# Substitutions in a nanobody against a Nocardioides nuclear transport factor 2 family protein

The target was a nuclear transport factor 2 family protein from Nocardioides, possibly a single domain of it.

Target sequence: MTDLPPDLLPDLPPVVAAYVAADAGTDLDAFVALFAETAVVVDDGRTFSGREGVRSWKAQTTSEFTYETSLVSHERLAAGQHRVVGHLTGDFPGGEVDLTYTFVIAEEVIERLEIDA

Starting nanobody (numbered sequentially, as is the target): QVQLVESGGGLVQPGGSLRLSCAASGFIYSIIAMGWYRQAPGKQRELVARFRVGSGIRYADSVKGRFTISGDNAKNTVYLQMNSLKPEDTAVYYCNAKVRLDEDVPVPEEYWGQGTQVTVSS

In silico complex, binder last:
Amino acid sequence: MTDLPPDLLPDLPPVVAAYVAADAGTDLDAFVALFAETAVVVDDGRTFSGREGVRSWKAQTTSEFTYETSLVSHERLAAGQHRVVGHLTGDFPGGEVDLTYTFVIAEEVIERLEIDA
Amino acid sequence: QVQLVESGGGLVQPGGSLRLSCAASGFIYSIIAMGWYRQAPGKQRELVARFRVGSGIRYADSVKGRFTISGDNAKNTVYLQMNSLKPEDTAVYYCNAKVRLDEDVPVPEEYWGQGTQVTVSS
């Protein structure tokens, strides 16, 4: 599990921390369970709907590249809406990048996730 | 200034293989995405294979199982291994990269290579 700096920990929703941990793991069912049945993921101009869409999306992220994610900032935008910046390091070209995750969370599950670079 | 330089194109018989490479040169703060598109005569440019860090790899349906994208973290370079080539794979192949030039500028910029010709002769 990737830990945030202490000044970010009190405000981070537990499901976001669970997302980072499950994303690094191999248990696809546990990953999908973090999302609402009607969840929407928007990533790289593509939209994936429902838990089956999330499952398909996560299965596609199995790539020839390996990476680790460190959360470096968190901002609450509105009730249930959170912007998180992750720093990724790995064996992909360039070796590092920052991604912005926008989570919409209700009832401790992810309703919407948008990933931007 | 950023430049993308493709190499590895050429003429090959059906069933053959080619390996394309694309090196990004110039000052780059981070690479967001890199990949390959192709354009056959009289057709629109189409995605072949592209990775975006954190999102995984996308392949066109017509190349899945035959083409593999890869890269190297010590180099700003992406590769496309093309196996079991068919005449319909004949096209100019273009490298594309989405990069951030500066830590303080949040908007990524997109670059294209000059293209490399791949010809699969019948």

All structures and outcomes below reflect how a predictive model saw the interface, and none was measured in a laboratory.

## Round 1: leucine in place of Ile57

The binder's Ile57, in CDR2, lay against target Ser63, Glu64 and Phe65. Predicted affinity was essentially unchanged with leucine, and the starting design remained the incumbent. Leu57 touched only Glu64, suggesting that isoleucine's particular shape mattered little here.

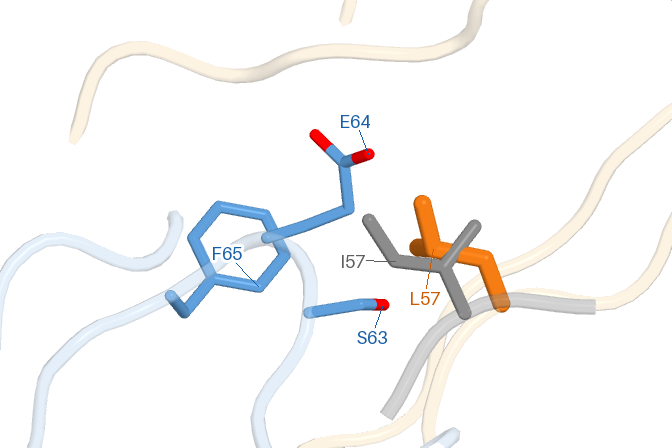
Leucine in place of Ile57 beside Ser63, Glu64 and Phe65, with the old side chain gray, the new one orange and target residues blue. The close-ups each come from a single predicted structure, whose polar contacts are dashed; the description keeps to bonds found in a majority of the models.

## Round 2: tyrosine in place of Arg52, tryptophan in place of Gly54, leucine in place of Ile57

In CDR2, Arg52 formed salt bridges with target Asp43 and Asp44, Gly54 grazed Thr61, Tyr67, Leu88 and Leu99, and Ile57 lay along Ser63 to Phe65. The variant was a far poorer predicted binder, with no reliable pose. Since Leu57 alone had been neutral, the lost charge or the bulk at position 54 was probably responsible.

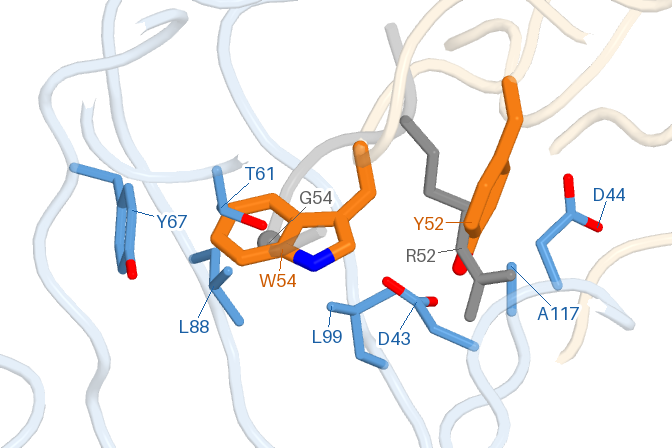
Tyrosine in place of Arg52 and tryptophan in place of Gly54, with target Asp43, Asp44 and Tyr67.

## Round 3: tryptophan in place of Tyr29, valine in place of Ile31, asparagine in place of Gly54

In CDR1, Tyr29 brushed target Asp98 and Ile31 rested on Pro93, while Gly54 sat near Tyr67 and Leu99. The calculation disfavored the combination. It gave no dependable complex, so contacts could not explain the loss.

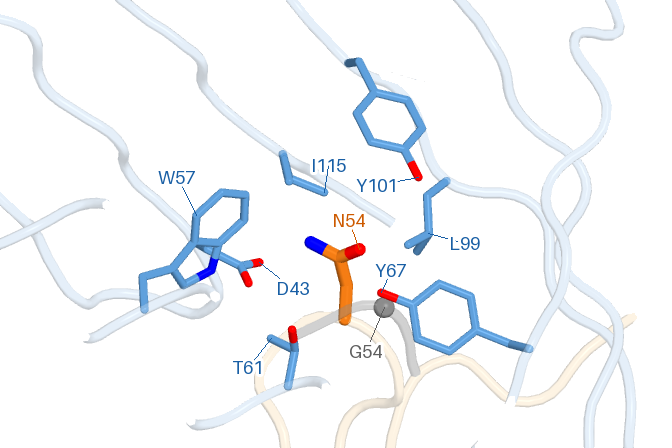
Asparagine in place of Gly54 near target Thr61, Tyr67 and Leu99.

## Round 4: alanine in place of Ser30, asparagine in place of Ile57, phenylalanine in place of Pro108

Ser30 in CDR1 touched target Val97, Ile57 lay along Ser63 to Phe65, and Pro108 in CDR3 scarcely reached Ala117. Predicted affinity increased, and this variant became the incumbent.

Ala30 stayed on Val97, Asn57 touched Ser63, and Phe108 packed against Val97 and Ala117. The binder's Ile32 also reached Val97 and Leu99, although its Arg52 lost the salt bridge to Asp44. Better coverage of a hydrophobic patch may have outweighed that loss, but no substitution could be credited individually.

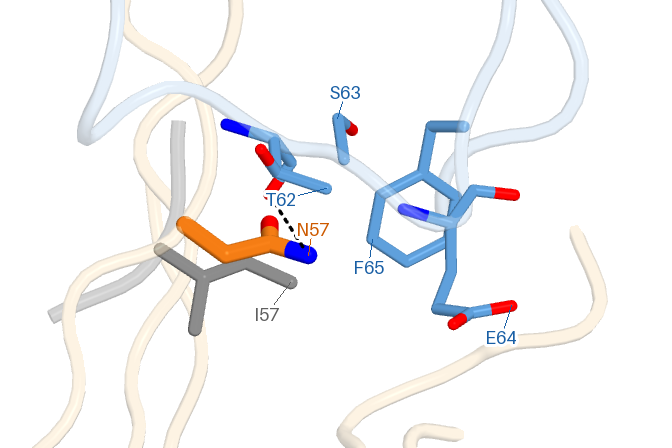
Asparagine in place of Ile57 along target Thr62 to Phe65.

## Round 5: leucine in place of Val53

Val53 in CDR2 nestled among target Leu88, Phe92 and Val97. With leucine, the design was expected to be a much weaker binder and could not be placed confidently. Leucine is equally nonpolar but longer, so the site probably lacked room.

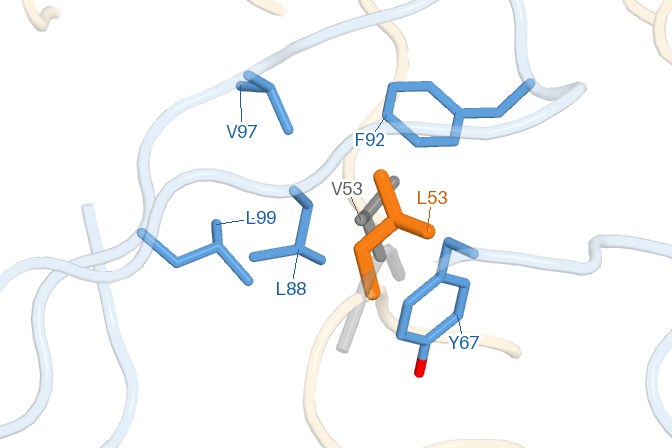
Leucine in place of Val53 among target Leu88, Phe92 and Val97.

## Round 6: leucine in place of Gly54, isoleucine in place of Asn57, proline in place of Phe108

The Gly54 backbone hydrogen-bonded to target Tyr67, Asn57 touched Ser63, and Phe108 covered Val97 and Ala117. The predicted effect was strongly negative, and no trustworthy pose emerged. Ile57 and Pro108 had been compatible with a defined interface in the starting design, which cast suspicion on Leu54.

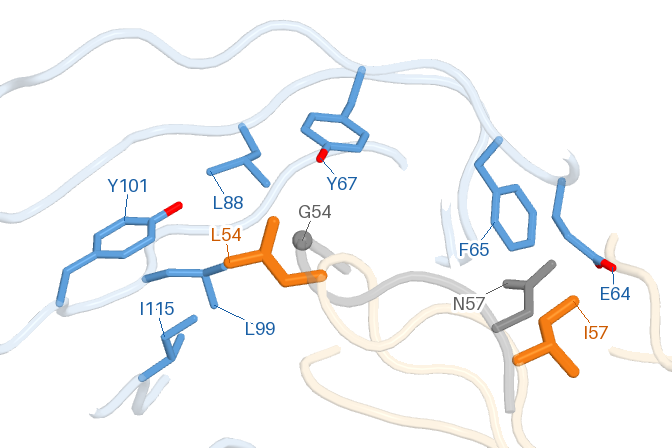
Leucine in place of Gly54 and isoleucine in place of Asn57, with target Phe65, Tyr67 and Leu99.

## Round 7: glutamate in place of Val53

Val53 faced the nonpolar target residues Leu88, Phe92 and Val97. Predicted affinity decreased sharply with glutamate, and the pose became uncertain. Burying a longer, charged side chain there would likely be costly.

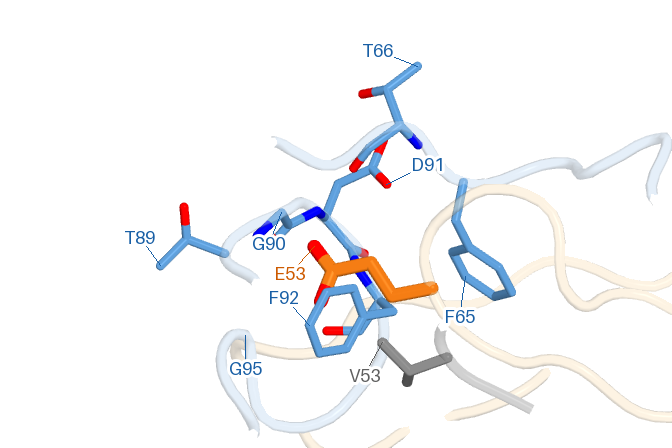
Glutamate in place of Val53, overlaid on the earlier design's pose, with target Phe65, Asp91 and Phe92.

## Round 8: serine in place of Ala30, threonine in place of Asn57, tryptophan in place of Tyr59

Ala30 touched target Val97 and Asn57 touched Ser63, whereas Tyr59 in CDR2 had no consistent partner. The result was a better predicted binder and the new incumbent.

Ser30 remained on Val97. Thr57 and Trp59 both hydrogen-bonded to target Glu64, and the framework's Ile69 packed against it. Hydroxyl and indole donors suit a carboxylate, which plausibly explained the joint gain.

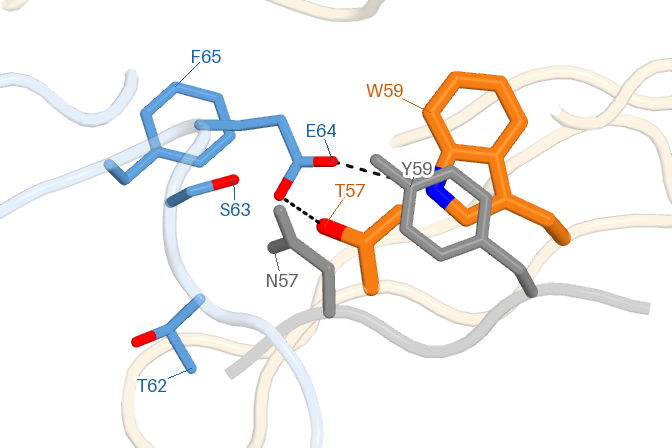
Threonine in place of Asn57 and tryptophan in place of Tyr59 beside target Ser63 and Glu64.

## Round 9: tyrosine in place of Phe108

Phe108 lay over target Val97 and Ala117. The predicted effect of tyrosine was neutral, and phenylalanine was retained. Tyr108 kept only the Ala117 contact, and its hydroxyl gained no hydrogen bond, so it apparently added nothing.

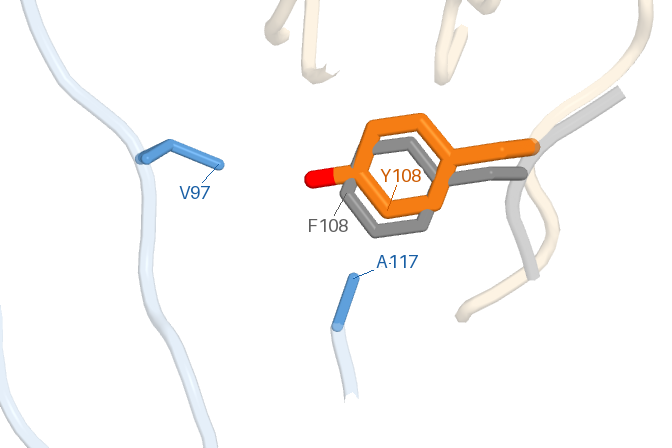
Tyrosine in place of Phe108 with target Val97 and Ala117.

## Round 10: threonine in place of Gly54, asparagine in place of Gly56, tryptophan in place of Phe108

Gly54 skirted target Tyr67, Leu88 and Leu99, Gly56 in CDR2 skirted Thr61 and Thr62, and Phe108 covered Val97 and Ala117. This set was heavily disfavored by the calculation.

Thr54 hydrogen-bonded to target Asp43, Asn56 to the backbone of Ser56 and Ala59, and Trp108 to Asp116. However, the binder's Thr57 lost its bond to Glu64, and its Ile32 left Val97 and Ala117. Replacing the flexible glycines may have distorted CDR2.

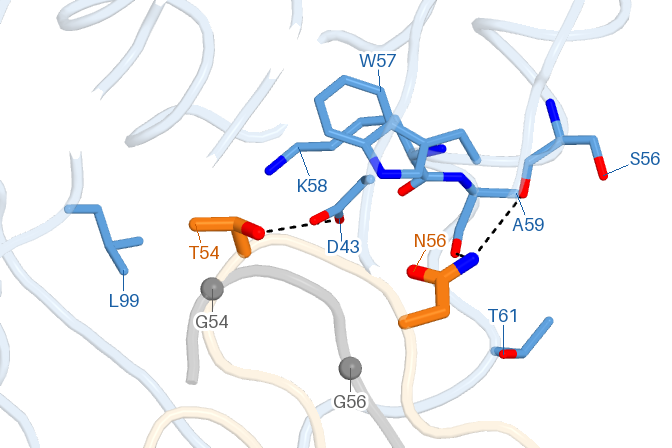
Threonine in place of Gly54 and asparagine in place of Gly56, with target Asp43, Ser56 and Ala59.

## Round 11: lysine in place of Arg52, methionine in place of Gly54, serine in place of Gly56

Arg52 paired with target Asp43 and touched Asp44, while the glycines only grazed the surface around Tyr67 and Thr61. A much weaker binder was expected from this combination.

Lys52 preserved arginine's contacts, Met54 packed against target Tyr67, Leu88, Leu99 and Tyr101, and Ser56 touched Gln60. These contacts did not account for the decline, though loop strain was possible.

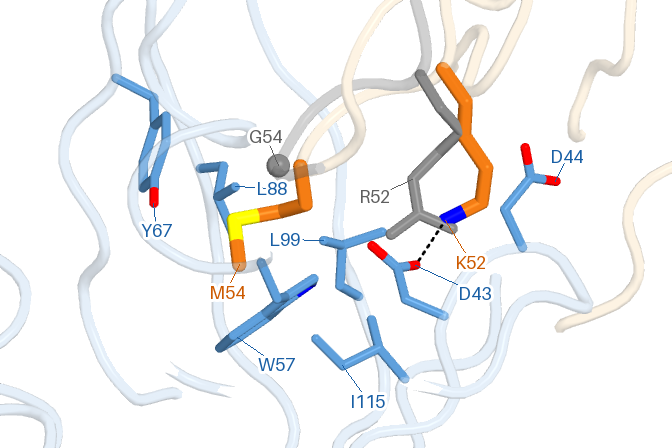
Methionine in place of Gly54 and lysine in place of Arg52, with target Asp43, Tyr67 and Leu99.

## Round 12: threonine in place of Ser30, glutamine in place of Ser55, arginine in place of Gly56

Ser30 touched target Val97, Ser55 in CDR2 brushed Asp43, Asp44 and Gln60, and Gly56 sat near Thr61 and Thr62. Predicted affinity decreased markedly.

Thr30 hydrogen-bonded to the target's Glu96 backbone, Gln55 to Trp57, and Arg56 to the Lys58 backbone, while the binder's Phe108 left Val97. Longer side chains at the CDR2 tip may have unseated the nanobody.

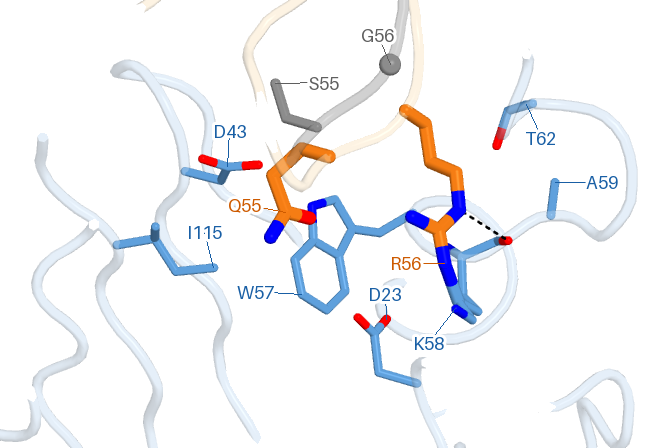
Arginine in place of Gly56 and glutamine in place of Ser55, with target Asp43, Trp57 and Lys58.

## Round 13: alanine in place of Val53

Val53 was packed between target Leu88, Phe92 and Val97. The calculation favored alanine, and this design became the incumbent.

Ala53 only lightly touched Leu88, Val97 and Leu99. However, the binder's Phe51 gained target Tyr67, and its Arg52 recovered the Asp44 salt bridge and a hydrogen bond to the Ile115 backbone. The smaller residue probably let CDR2 settle more closely, consistent with the losses for leucine and glutamate.

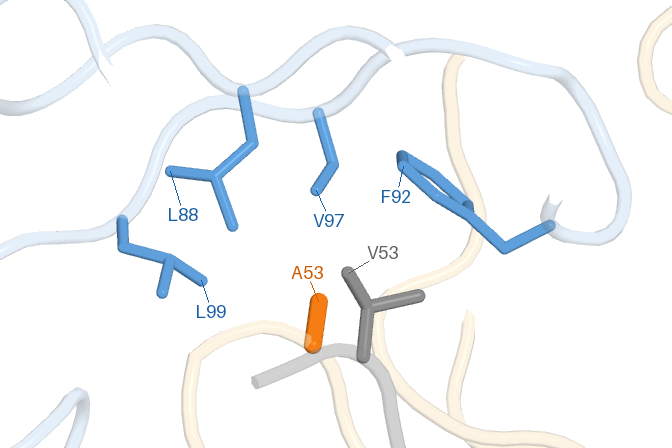
Alanine in place of Val53 among target Leu88, Phe92, Val97 and Leu99.

## Round 14: lysine in place of Arg50, aspartate in place of Gly54, phenylalanine in place of Thr57

Arg50 in CDR2 paired with target Asp44, the Gly54 backbone bonded to Tyr67, and Thr57 bonded to Glu64 and the Thr62 backbone. The predicted effect was severely negative, leaving no credible pose. Placing a charge near target Leu88 and Leu99, or removing the threonine hydroxyl, could have contributed.

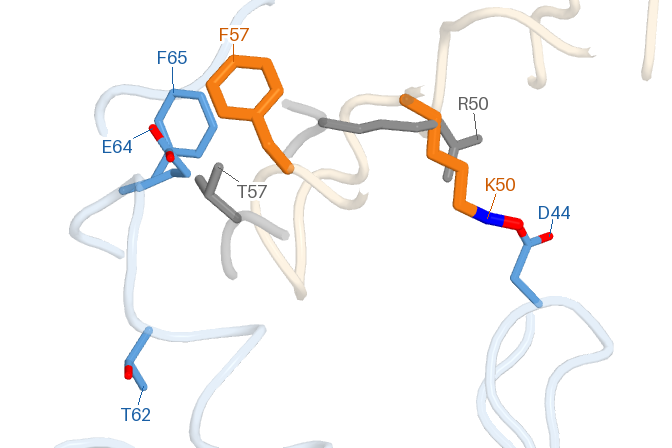
Phenylalanine in place of Thr57 and lysine in place of Arg50, with target Asp44, Thr62 and Glu64.

## Round 15: tyrosine in place of Ile32, tryptophan in place of Phe51, tryptophan in place of Arg52

Ile32 in CDR1 touched target Leu99 and Asp116, Phe51 in CDR2 sat against Phe65, Tyr67 and Phe92, and Arg52 bridged Asp43 and Asp44. This was a much poorer predicted binder whose placement was unresolved. The larger rings probably crowded the interface, and tryptophan could not supply arginine's charge.

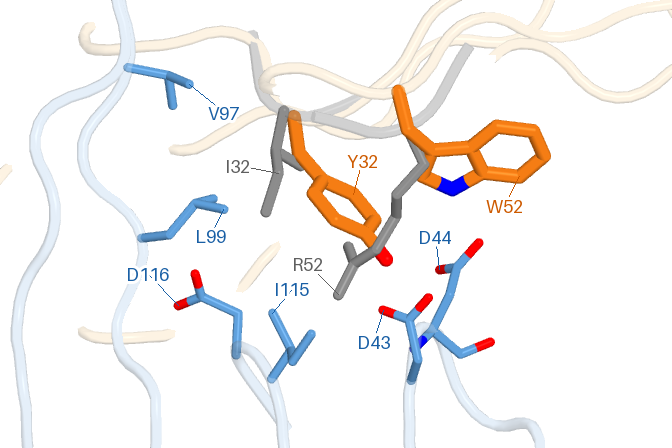
Tryptophan in place of Arg52 and tyrosine in place of Ile32, overlaid on the earlier design's pose, with target Asp43, Asp44 and Leu99.

## Round 16: methionine in place of Phe51, arginine in place of Gly56, leucine in place of Arg58

Phe51 met target Phe65, Tyr67 and Phe92, and Gly56 grazed Thr61, Thr62 and Tyr67. Arg58 in CDR2 touched Gln60 and the like-charged Arg46. The calculation strongly disfavored the variant and found no convincing complex. Any relief of repulsion was perhaps outweighed by losing the aromatic ring or the glycine.

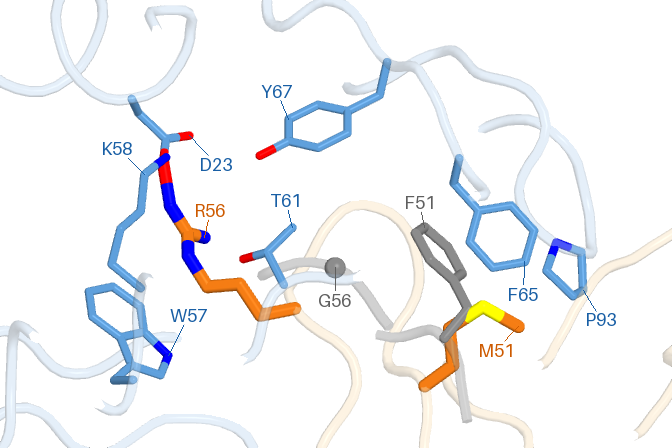
Arginine in place of Gly56 and methionine in place of Phe51, with target Thr61, Phe65 and Tyr67.

## Round 17: serine in place of Thr57

Thr57 both packed against and hydrogen-bonded to target Glu64, and its backbone paired with that of Thr62. Serine gave a poorer predicted binder.

Ser57 kept only the Glu64 hydrogen bond, and the binder's Phe51, Gly54 and Ser55 lost their contacts with target Tyr67. Threonine's methyl branch probably helped hold the loop in position.

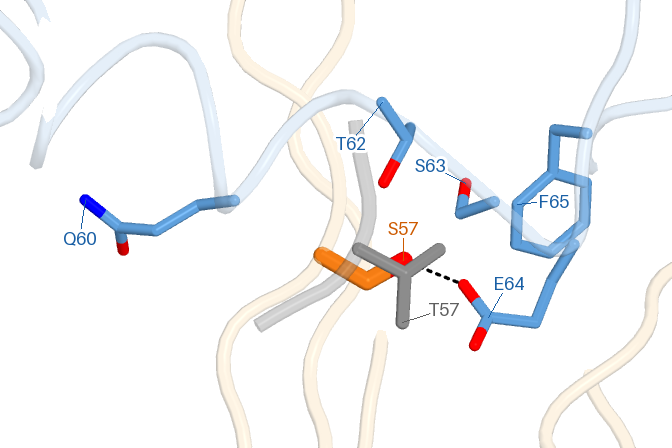
Serine in place of Thr57 beside target Thr62 and Glu64.

## Round 18: tryptophan in place of Ser30, leucine in place of Phe51, tyrosine in place of Arg58

Ser30 touched target Val97, Phe51 met Phe65, Tyr67 and Phe92, and Arg58 lay against Arg46 and Gln60. Predicted affinity decreased steeply.

Trp30 spread over target Glu96 to Asp98, and Tyr58 hydrogen-bonded to Asp43 and Trp57. Leu51 touched Phe65 and Pro93 but missed Tyr67 and Phe92, and the binder's Arg52 lost its Asp44 salt bridge. The new contacts seemingly displaced more valuable ones.

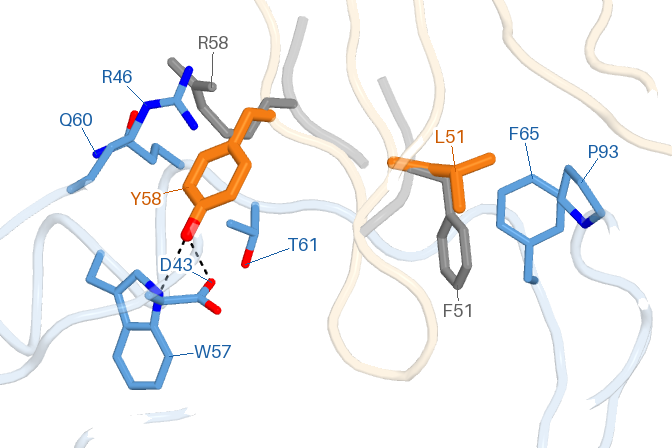
Tyrosine in place of Arg58 and leucine in place of Phe51, with target Asp43, Trp57 and Phe65.

## Final design

The incumbent from round 13 was the best overall, and a far better predicted binder than the start. It carried alanine in place of Val53, threonine in place of Ile57, tryptophan in place of Tyr59 and phenylalanine in place of Pro108.

Final sequence: QVQLVESGGGLVQPGGSLRLSCAASGFIYSIIAMGWYRQAPGKQRELVARFRAGSGTRWADSVKGRFTISGDNAKNTVYLQMNSLKPEDTAVYYCNAKVRLDEDVPVFEEYWGQGTQVTVSS

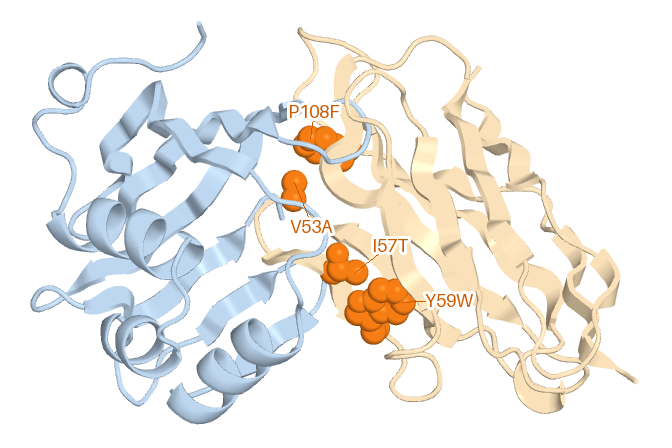
The final complex, with the target pale blue, the binder pale orange and side chains differing from the start as orange spheres.

## What the predictions favored

CDR2 carried most of the modelled interface. The favored designs set positive charges, Arg50 and Arg52, against the target's Asp43 and Asp44, and the aromatic Phe51 against its Phe65, Tyr67 and Phe92. Thr57 and Trp59 donated hydrogen bonds to target Glu64, with threonine preferred over serine. Outside CDR2, the nonpolar Ile32 and Phe108 covered target Leu99 and Val97, and tyrosine served about equally at position 108.

The predictions favored a compact CDR2 tip, with alanine at position 53, serine at 55 and glycines at 54 and 56. Longer or charged residues at 53 were disfavored. So was every variant that replaced Phe51, Arg52 or either glycine, although these were only tested in combinations. Added bulk in this loop was best avoided, even when it made new contacts.